Side-chain replacements in a minibinder designed against a dihydroneopterin aldolase

The target was 7,8-dihydroneopterin aldolase from Prochlorothrix hollandica, an enzyme of folate biosynthesis. The site was a surface formed by a helix, adjoining strands and loops, and the binder was a 67-residue miniprotein.

Target sequence: MAGGDRLVLRGIRAYGYTGYFAEEQRLGQWFEVDLVLWLDLGVAGRDDRLESTLDYGAVVQWVQDQLKSTQVKTLEALAESLAQGLLTRFGVARLQVSLTKCHPPIPDFAGQVTVIIERSSRTVL

Starting binder sequence: GRRIITFRHEGFPAPNAPIPARSDDGADATVRISPDGDALRFAVDDRPVRADILEVVDQVVTLRIRN

Backbone model:
């Protein structure tokens, strides 16, 4: 098992309605997701077959759809929902989700808020 | 309410950062959104307002100002 191989997806953006304030949930805002997916890349690298690789286009689309349609209160809850869905839906055994609220409604703060979580599943595969 | 304000929302800009908006009379306006306790409050042209969010479509917000 190639323990270090990973696929990185950066800059998955979608407009979503997760937020603590009721107005935040009504108005929405941009979210950005970066993923690190630990995968054995060696099979596809040797045989050059699409069947041997993760369909990362489908991953991007699924994450975008979840960002748009999932409404929870906290970034932590949204990140957990994404991680669990990725583990079960795409058969990924280990992953990191970085979820950013790009323009949070925080007084005197012009920056971003990012939660980063790492999750594993031994039973998915 | 006495007027409708529309604006495009992309998030909550830094404090005191105005959002370009348009009044139903065709005039330009500004909207500010800021936290106040457990809610977000609106100001139009730097005046606090009581407002209802009537609609949000493709990030375009329709706000009704109440007296």
């Amino acid at each position: 098992m190639a323990g270090g191989d990973r696929l990185v997806l950066r800059g998955i953006r979608a407009y979503g309605y997760t937020g603590y304030f009721a107005e935040e949930q009504r108005l929405g805002q941009w979210f950005e997701v970066d993923l690190v997916l630990w995968l054995d890349l060696g099979v596809a690298g040797r045989d050059d077959r699409l069947e041997s690789t993760l369909d990362y286009g489908a991953v991007v689309q699924w994450v975008q759809d979840q960002l748009k349609s999932t409404q929870v209160k906290t970034l932590e809850a949204l990140a957990e929902s994404l991680a669990q869905g990725l583990l079960t839906r795409f058969g990924v055994a280990r992953l990191q989700v970085s979820l950013t609220k790009c323009h949070p409604p925080i007084p005197d703060f012009a920056g971003q808020v990012t939660v980063i979580i790492e999750r594993s599943s031994r039973t998915v595969l | 309410g006495r007027r409708i304000i529309t604006f495009r929302h992309e998030g909550f800009p830094a404090p005191n950062a105005p959002i370009p908006a348009r009044s139903d009379d065709g005039a330009d306006a500004t909207v500010r959104i800021s936290p106040d306790g457990d809610a977000l409050r609106f100001a139009v042209d730097d005046r606090p307002v009581r407002a209802d969010i009537l609609e949000v479509v493709d990030q375009v917000v329709t706000l009704r100002i109440r007296n």

On the target, the helix supplied Glu23, Glu24, Arg26 and Leu27, and the strands Tyr15, Gln29 and Trp30. Loops added Tyr17, Tyr20, Phe21 and the stretch from His103 to Ala110. Every statement about binding was inferred from computed structures, with nothing measured. Each variant was made from, and compared with, the best design up to that point, called the template. Replacements always refer to the binder.

The replacement p.Leu40Ser, in strand 4, was expected to hurt binding. The leucine had packed against the target's Phe21, Glu23 and Pro105, and its backbone had hydrogen-bonded to Glu23. With serine, the binder could not be placed reliably, probably because so small and polar a side chain left that surface uncovered.

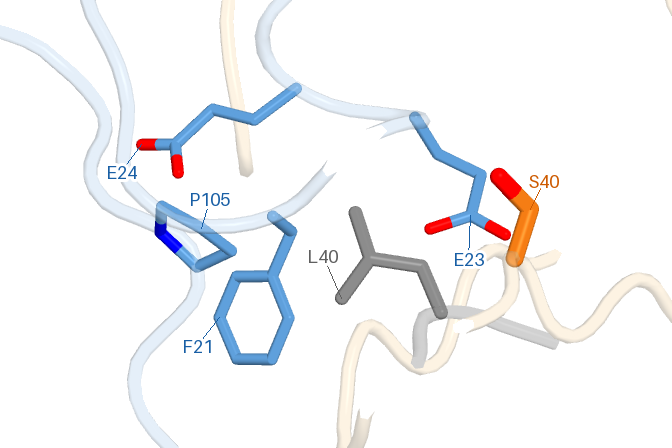
The p.Leu40Ser variant is laid onto the template's pose near target Phe21, Glu23, Glu24 and Pro105, with the old side chain gray, the new one orange and target residues blue. Only one of the repeated predictions is pictured each time, with dashes for its possible hydrogen bonds; only those that persist from model to model count as bonds in the text.

The pair p.Glu10Gln/p.Phe42Gln was also expected to hurt, and its binding mode was uncertain. Glu10, in a binder loop, had only grazed the target around Trp30, whereas Phe42, in strand 4, had rested on target Leu27. Losing that hydrophobic contact was a plausible cause, although the two effects could not be separated.

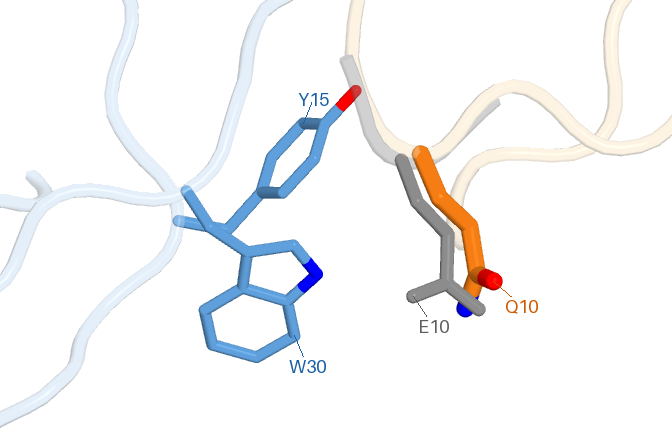
The p.Glu10Gln replacement is shown with target Tyr15 and Trp30.

With p.Phe7Tyr/p.Ala39Arg, the prediction was that the changes would help greatly. In strand 4, Ala39 had scarcely reached the target, but arginine lay against target Glu23 and formed a salt bridge with it. In strand 1, tyrosine brushed target Leu27, where phenylalanine had made no consistent contact. A few contacts elsewhere lapsed, including one hydrogen bond from binder His9 to target Tyr15. The new charge pair was the likelier source of the gain, but neither replacement was tested alone. This variant became the template.

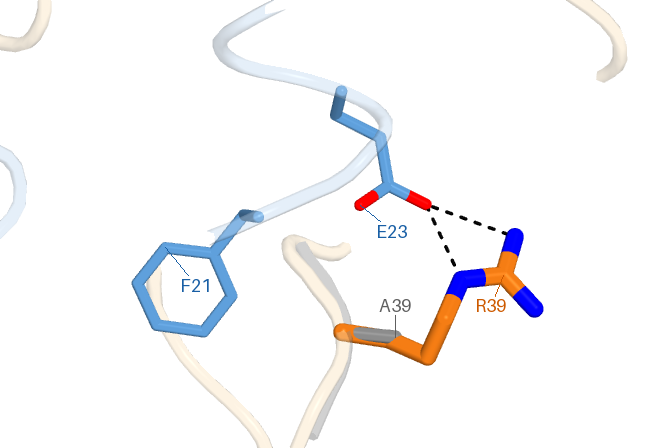
The p.Ala39Arg replacement is shown with target Phe21 and Glu23.

Introducing p.Phe12Trp was expected to hurt severely. From its loop, Phe12 had nestled among the target's Glu24, Leu27, Gln29 and Pro105, with a main-chain hydrogen bond to His103. Tryptophan yielded no dependable complex, suggesting that this recess could hold a phenyl ring but not the larger indole.

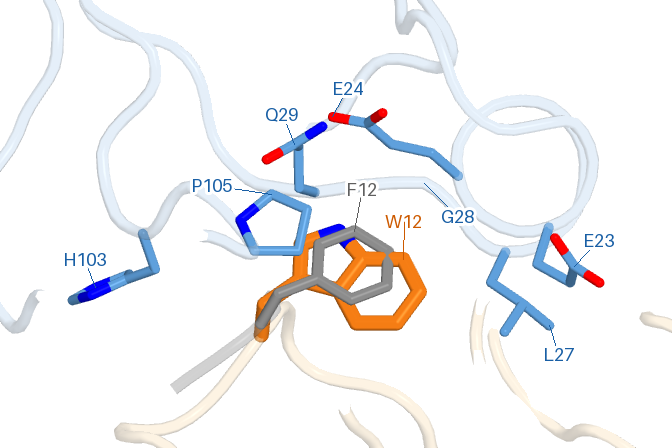
The p.Phe12Trp replacement is shown among target Glu24, Leu27, Gln29, His103 and Pro105.

For p.Arg39Phe, the expectation was that it would hurt. The salt bridge to target Glu23 disappeared, and the ring only skimmed Phe21 and Glu23. A new hydrogen bond between binder Asp38 and target Tyr20 did not compensate. The comparison suggested that arginine contributed through its charge and reach, which bulk alone could not replace.

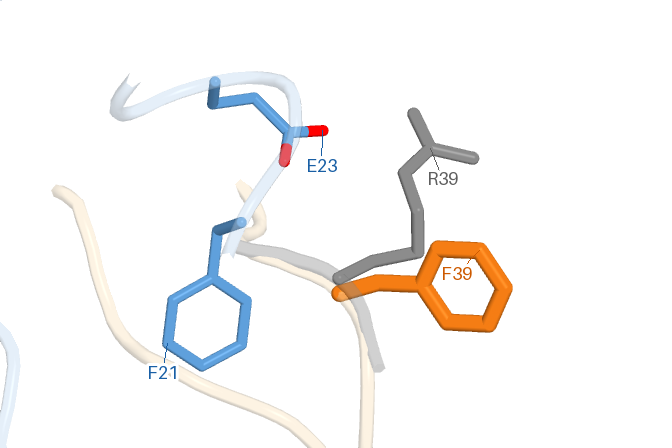
The p.Arg39Phe replacement is shown beside target Phe21 and Glu23.

The combination p.Asp38Asn/p.Val56Arg was likewise expected to hurt. Loop position 38 remained in marginal contact with target Tyr20 and Phe21. In strand 5, valine had hardly met the target, whereas arginine packed against Tyr17 and Leu27 and hydrogen-bonded to Tyr17 and the backbone of Arg26. These added contacts did not explain the poorer result, and the template was retained.

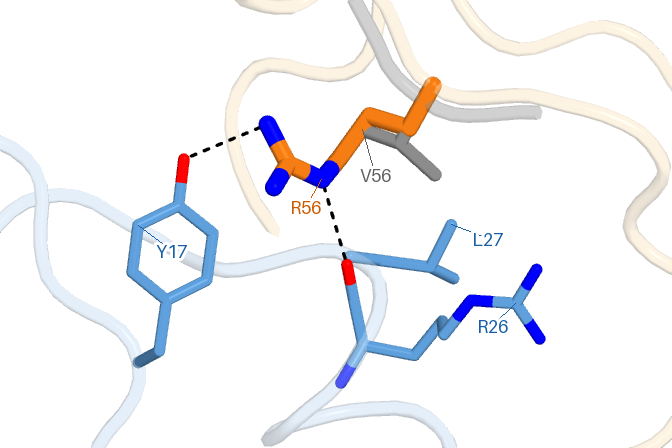
The p.Val56Arg replacement is shown with target Tyr17, Arg26 and Leu27.

Together, p.Gly37Met/p.Leu54Glu were expected to help. Loop position 37 only brushed target Phe21, and position 54 in strand 5 only brushed target Arg26, both before and after. Elsewhere, binder Phe12, Ala14 and Ile53 gained packing against target Pro104, Phe109 and Glu23, respectively, while binder Pro15 lost it against Pro107. A slight resettling of the binder, or attraction between the glutamate and Arg26, might have contributed, but the direct contacts offered no explanation. Both replacements entered the template.

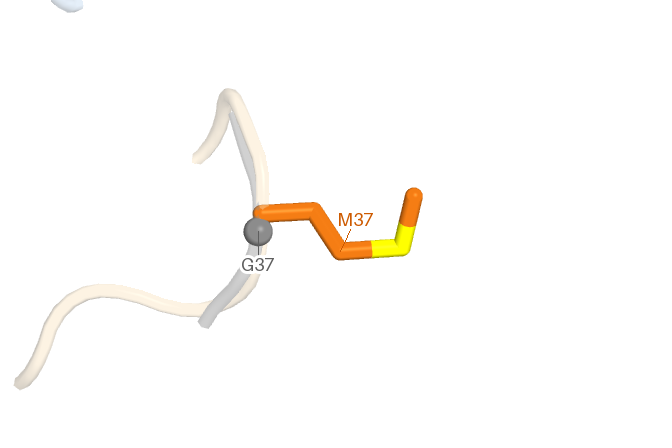
The p.Gly37Met replacement is shown, with no target residue close enough to be drawn.

On this template, p.Phe12Trp was again expected to hurt badly. The phenylalanine's contacts now included target Pro104, yet tryptophan once more left the binder without a credible placement, consistent with a recess of limited size.

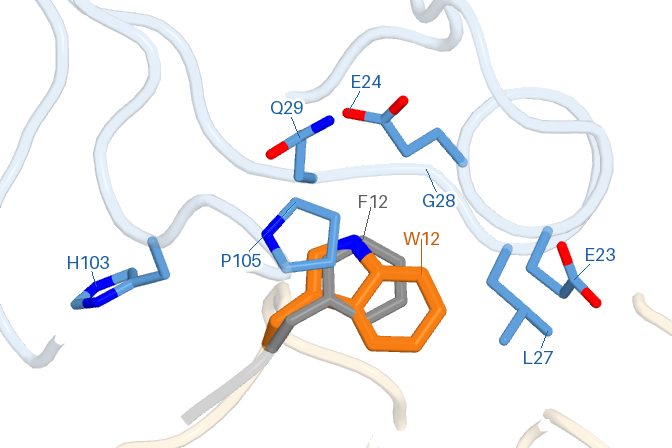
The p.Phe12Trp replacement is shown with target Glu24, Leu27, Gln29, His103 and Pro105.

The variant p.Arg39Glu/p.Val56Glu was expected to hurt considerably and gave no reliable pose. A negative charge now stood in place of the salt-bridge partner of target Glu23, and another replaced a valine at the edge of target Arg26 and Leu27. Repulsion from Glu23 would fit the earlier result at position 39, though the second glutamate may have shared the blame.

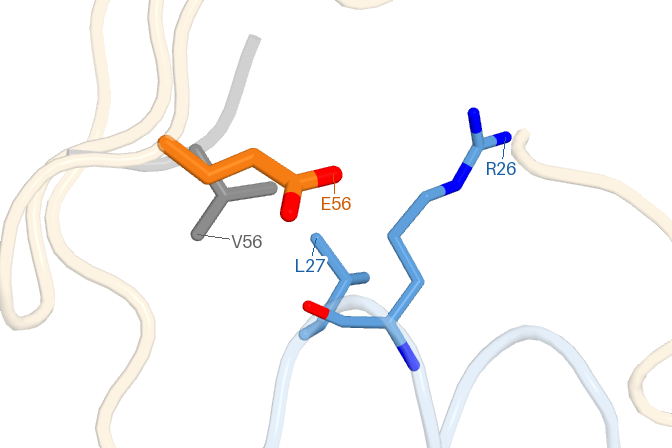
The p.Val56Glu replacement is shown near target Arg26 and Leu27.

On its own, p.Leu40Asp was expected to hurt heavily. Leucine had covered the target's Phe21, Glu23, Glu24 and Pro105, and with aspartate the complex could not be modelled with confidence. As with serine, nonpolar surface was lost, and a carboxylate beside two target glutamates probably added repulsion.

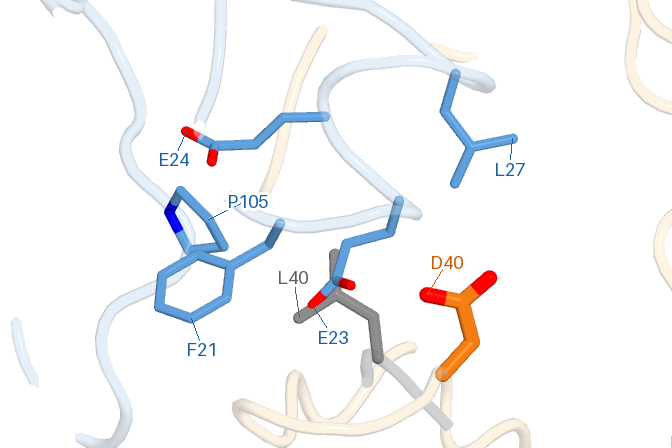
The p.Leu40Asp replacement is shown with target Phe21, Glu23, Glu24, Leu27 and Pro105.

Two loop replacements, p.Glu10Thr/p.Gln59Val, were expected to hurt. In this template Glu10 had hydrogen-bonded to target Trp30, whereas threonine did so through its backbone. Gln59 had lain against target Tyr15, a contact that the shorter valine did not sustain. Binder Phe12 also lost its hydrogen bond to His103 and its packing on Pro104, and binder Ala14 left Phe109. Either replacement could have been responsible.

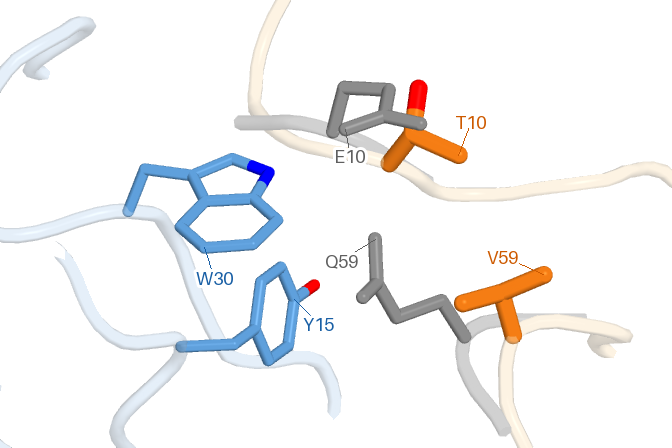
The p.Glu10Thr/p.Gln59Val replacements are shown with target Tyr15 and Trp30.

In the case of p.Asp38Val/p.Leu40Arg, the changes were expected to hurt markedly, and no convincing pose emerged. Asp38 had been peripheral, so suspicion fell on the loss of Leu40. Even with target glutamates nearby, a charged side chain was probably a poor partner for the rings of target Phe21 and Pro105.

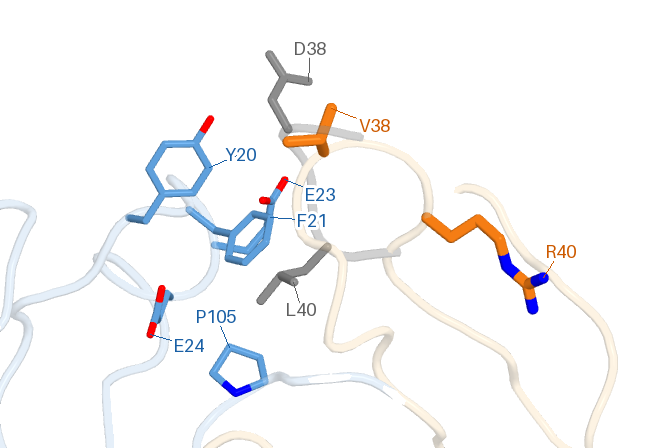
The p.Asp38Val/p.Leu40Arg variant is laid onto the template's pose near target Tyr20, Phe21, Glu23, Glu24 and Pro105.

Combining p.Phe42Val/p.Gln59Met was expected to hurt a great deal and left the binder's position undetermined. The original residues had packed against target Leu27 and Tyr15, respectively. Both new side chains were hydrophobic, so nonpolar character alone appeared insufficient. Valine may have been too short to reach Leu27, but its effect was not isolated.

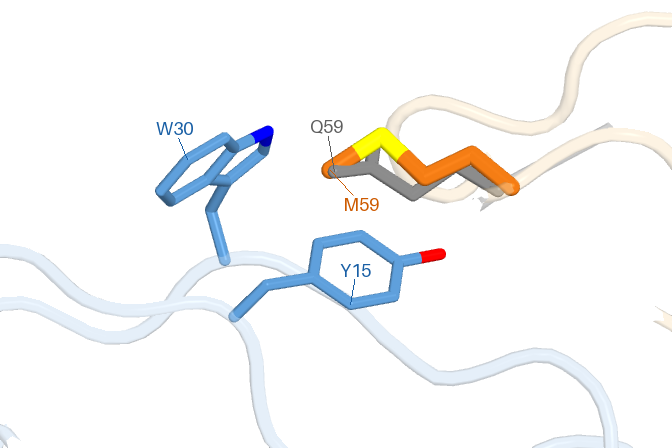
The p.Gln59Met replacement is shown with target Tyr15 and Trp30.

The pairing p.Phe12Trp/p.Gln59Asp was expected to hurt sharply, again without a trustworthy complex. It altered both the ring in the recess and the residue lying on target Tyr15. Because tryptophan had been so damaging alone, little could be learned about the aspartate.

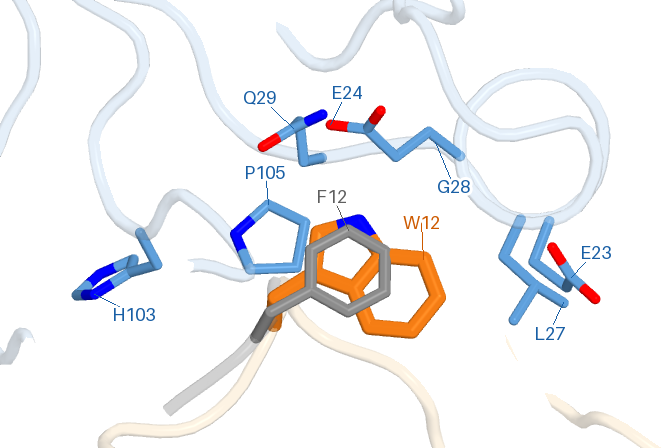
The p.Phe12Trp replacement is shown amid target Glu24, Leu27, Gln29, His103 and Pro105.

The single replacement p.Glu10Asp was expected to help. Aspartate kept the hydrogen bond to target Trp30 and also packed against it, perhaps because the shorter side chain held its carboxylate more snugly beside the indole. Binder Phe12 and Ala14 lost the same contacts with His103, Pro104 and Phe109 as in the threonine variant, suggesting that those contacts were dispensable. Asp10 was carried into the template.

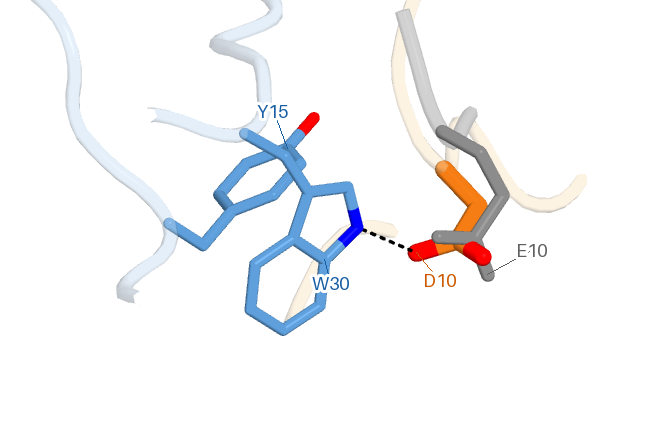
The p.Glu10Asp replacement is shown with target Tyr15 and Trp30.

From there, p.Asp10Ser/p.Leu40His was expected to hurt substantially, and the binder had no well-defined pose. The variant removed the carboxylate at target Trp30 and set a polar ring where leucine had met target Phe21, Glu23 and Pro105. The result agreed with the other replacements of Leu40, although serine may also have contributed.

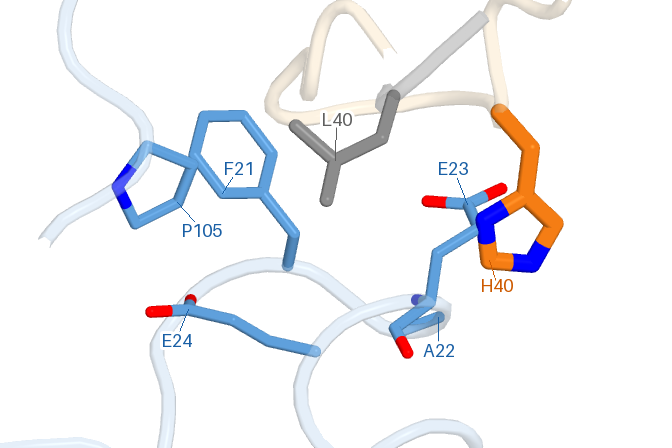
The p.Leu40His replacement, laid onto the template's pose, is shown with target Phe21, Ala22, Glu23, Glu24 and Pro105.

The best design overall therefore carried p.Phe7Tyr/p.Glu10Asp/p.Gly37Met/p.Ala39Arg/p.Leu54Glu. Its interface was modelled with confidence, and it was predicted to bind far better than the starting design.

Final binder sequence: GRRIITYRHDGFPAPNAPIPARSDDGADATVRISPDMDRLRFAVDDRPVRADIEEVVDQVVTLRIRN

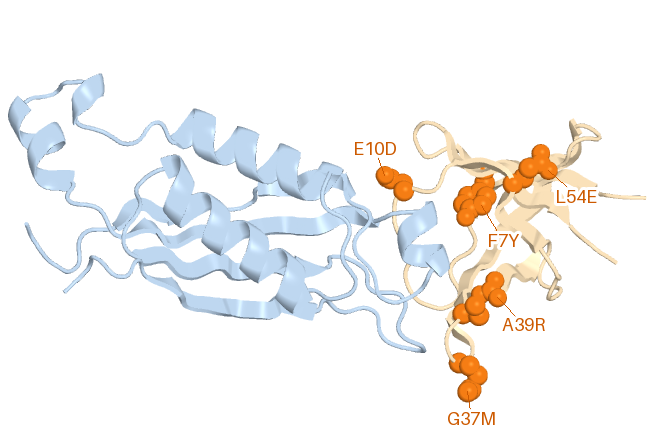
The whole final complex is shown with the target pale blue, the binder pale orange and side chains that differ from the start as orange spheres.

Taken together, the predictions favored a binder with closely fitted hydrophobic anchors: phenylalanine at position 12, among target Glu24, Leu27, Gln29 and Pro105, and leucine at position 40, against target Phe21, Glu23 and Pro105. Around them, they favored arginine at 39 to pair with target Glu23 and aspartate at 10 to meet target Trp30. Keeping Phe42 on target Leu27 and Gln59 on target Tyr15 also appeared preferable, although both were only changed alongside other positions. Binder His9, Ile53 and Val61 completed the cover over Leu27, and Pro15 and Pro35 met the target's Pro107 to Ala110 loop, but none of these was varied. The predictions disfavored tryptophan at 12, polar or charged residues at 40, and loss of the positive charge at 39.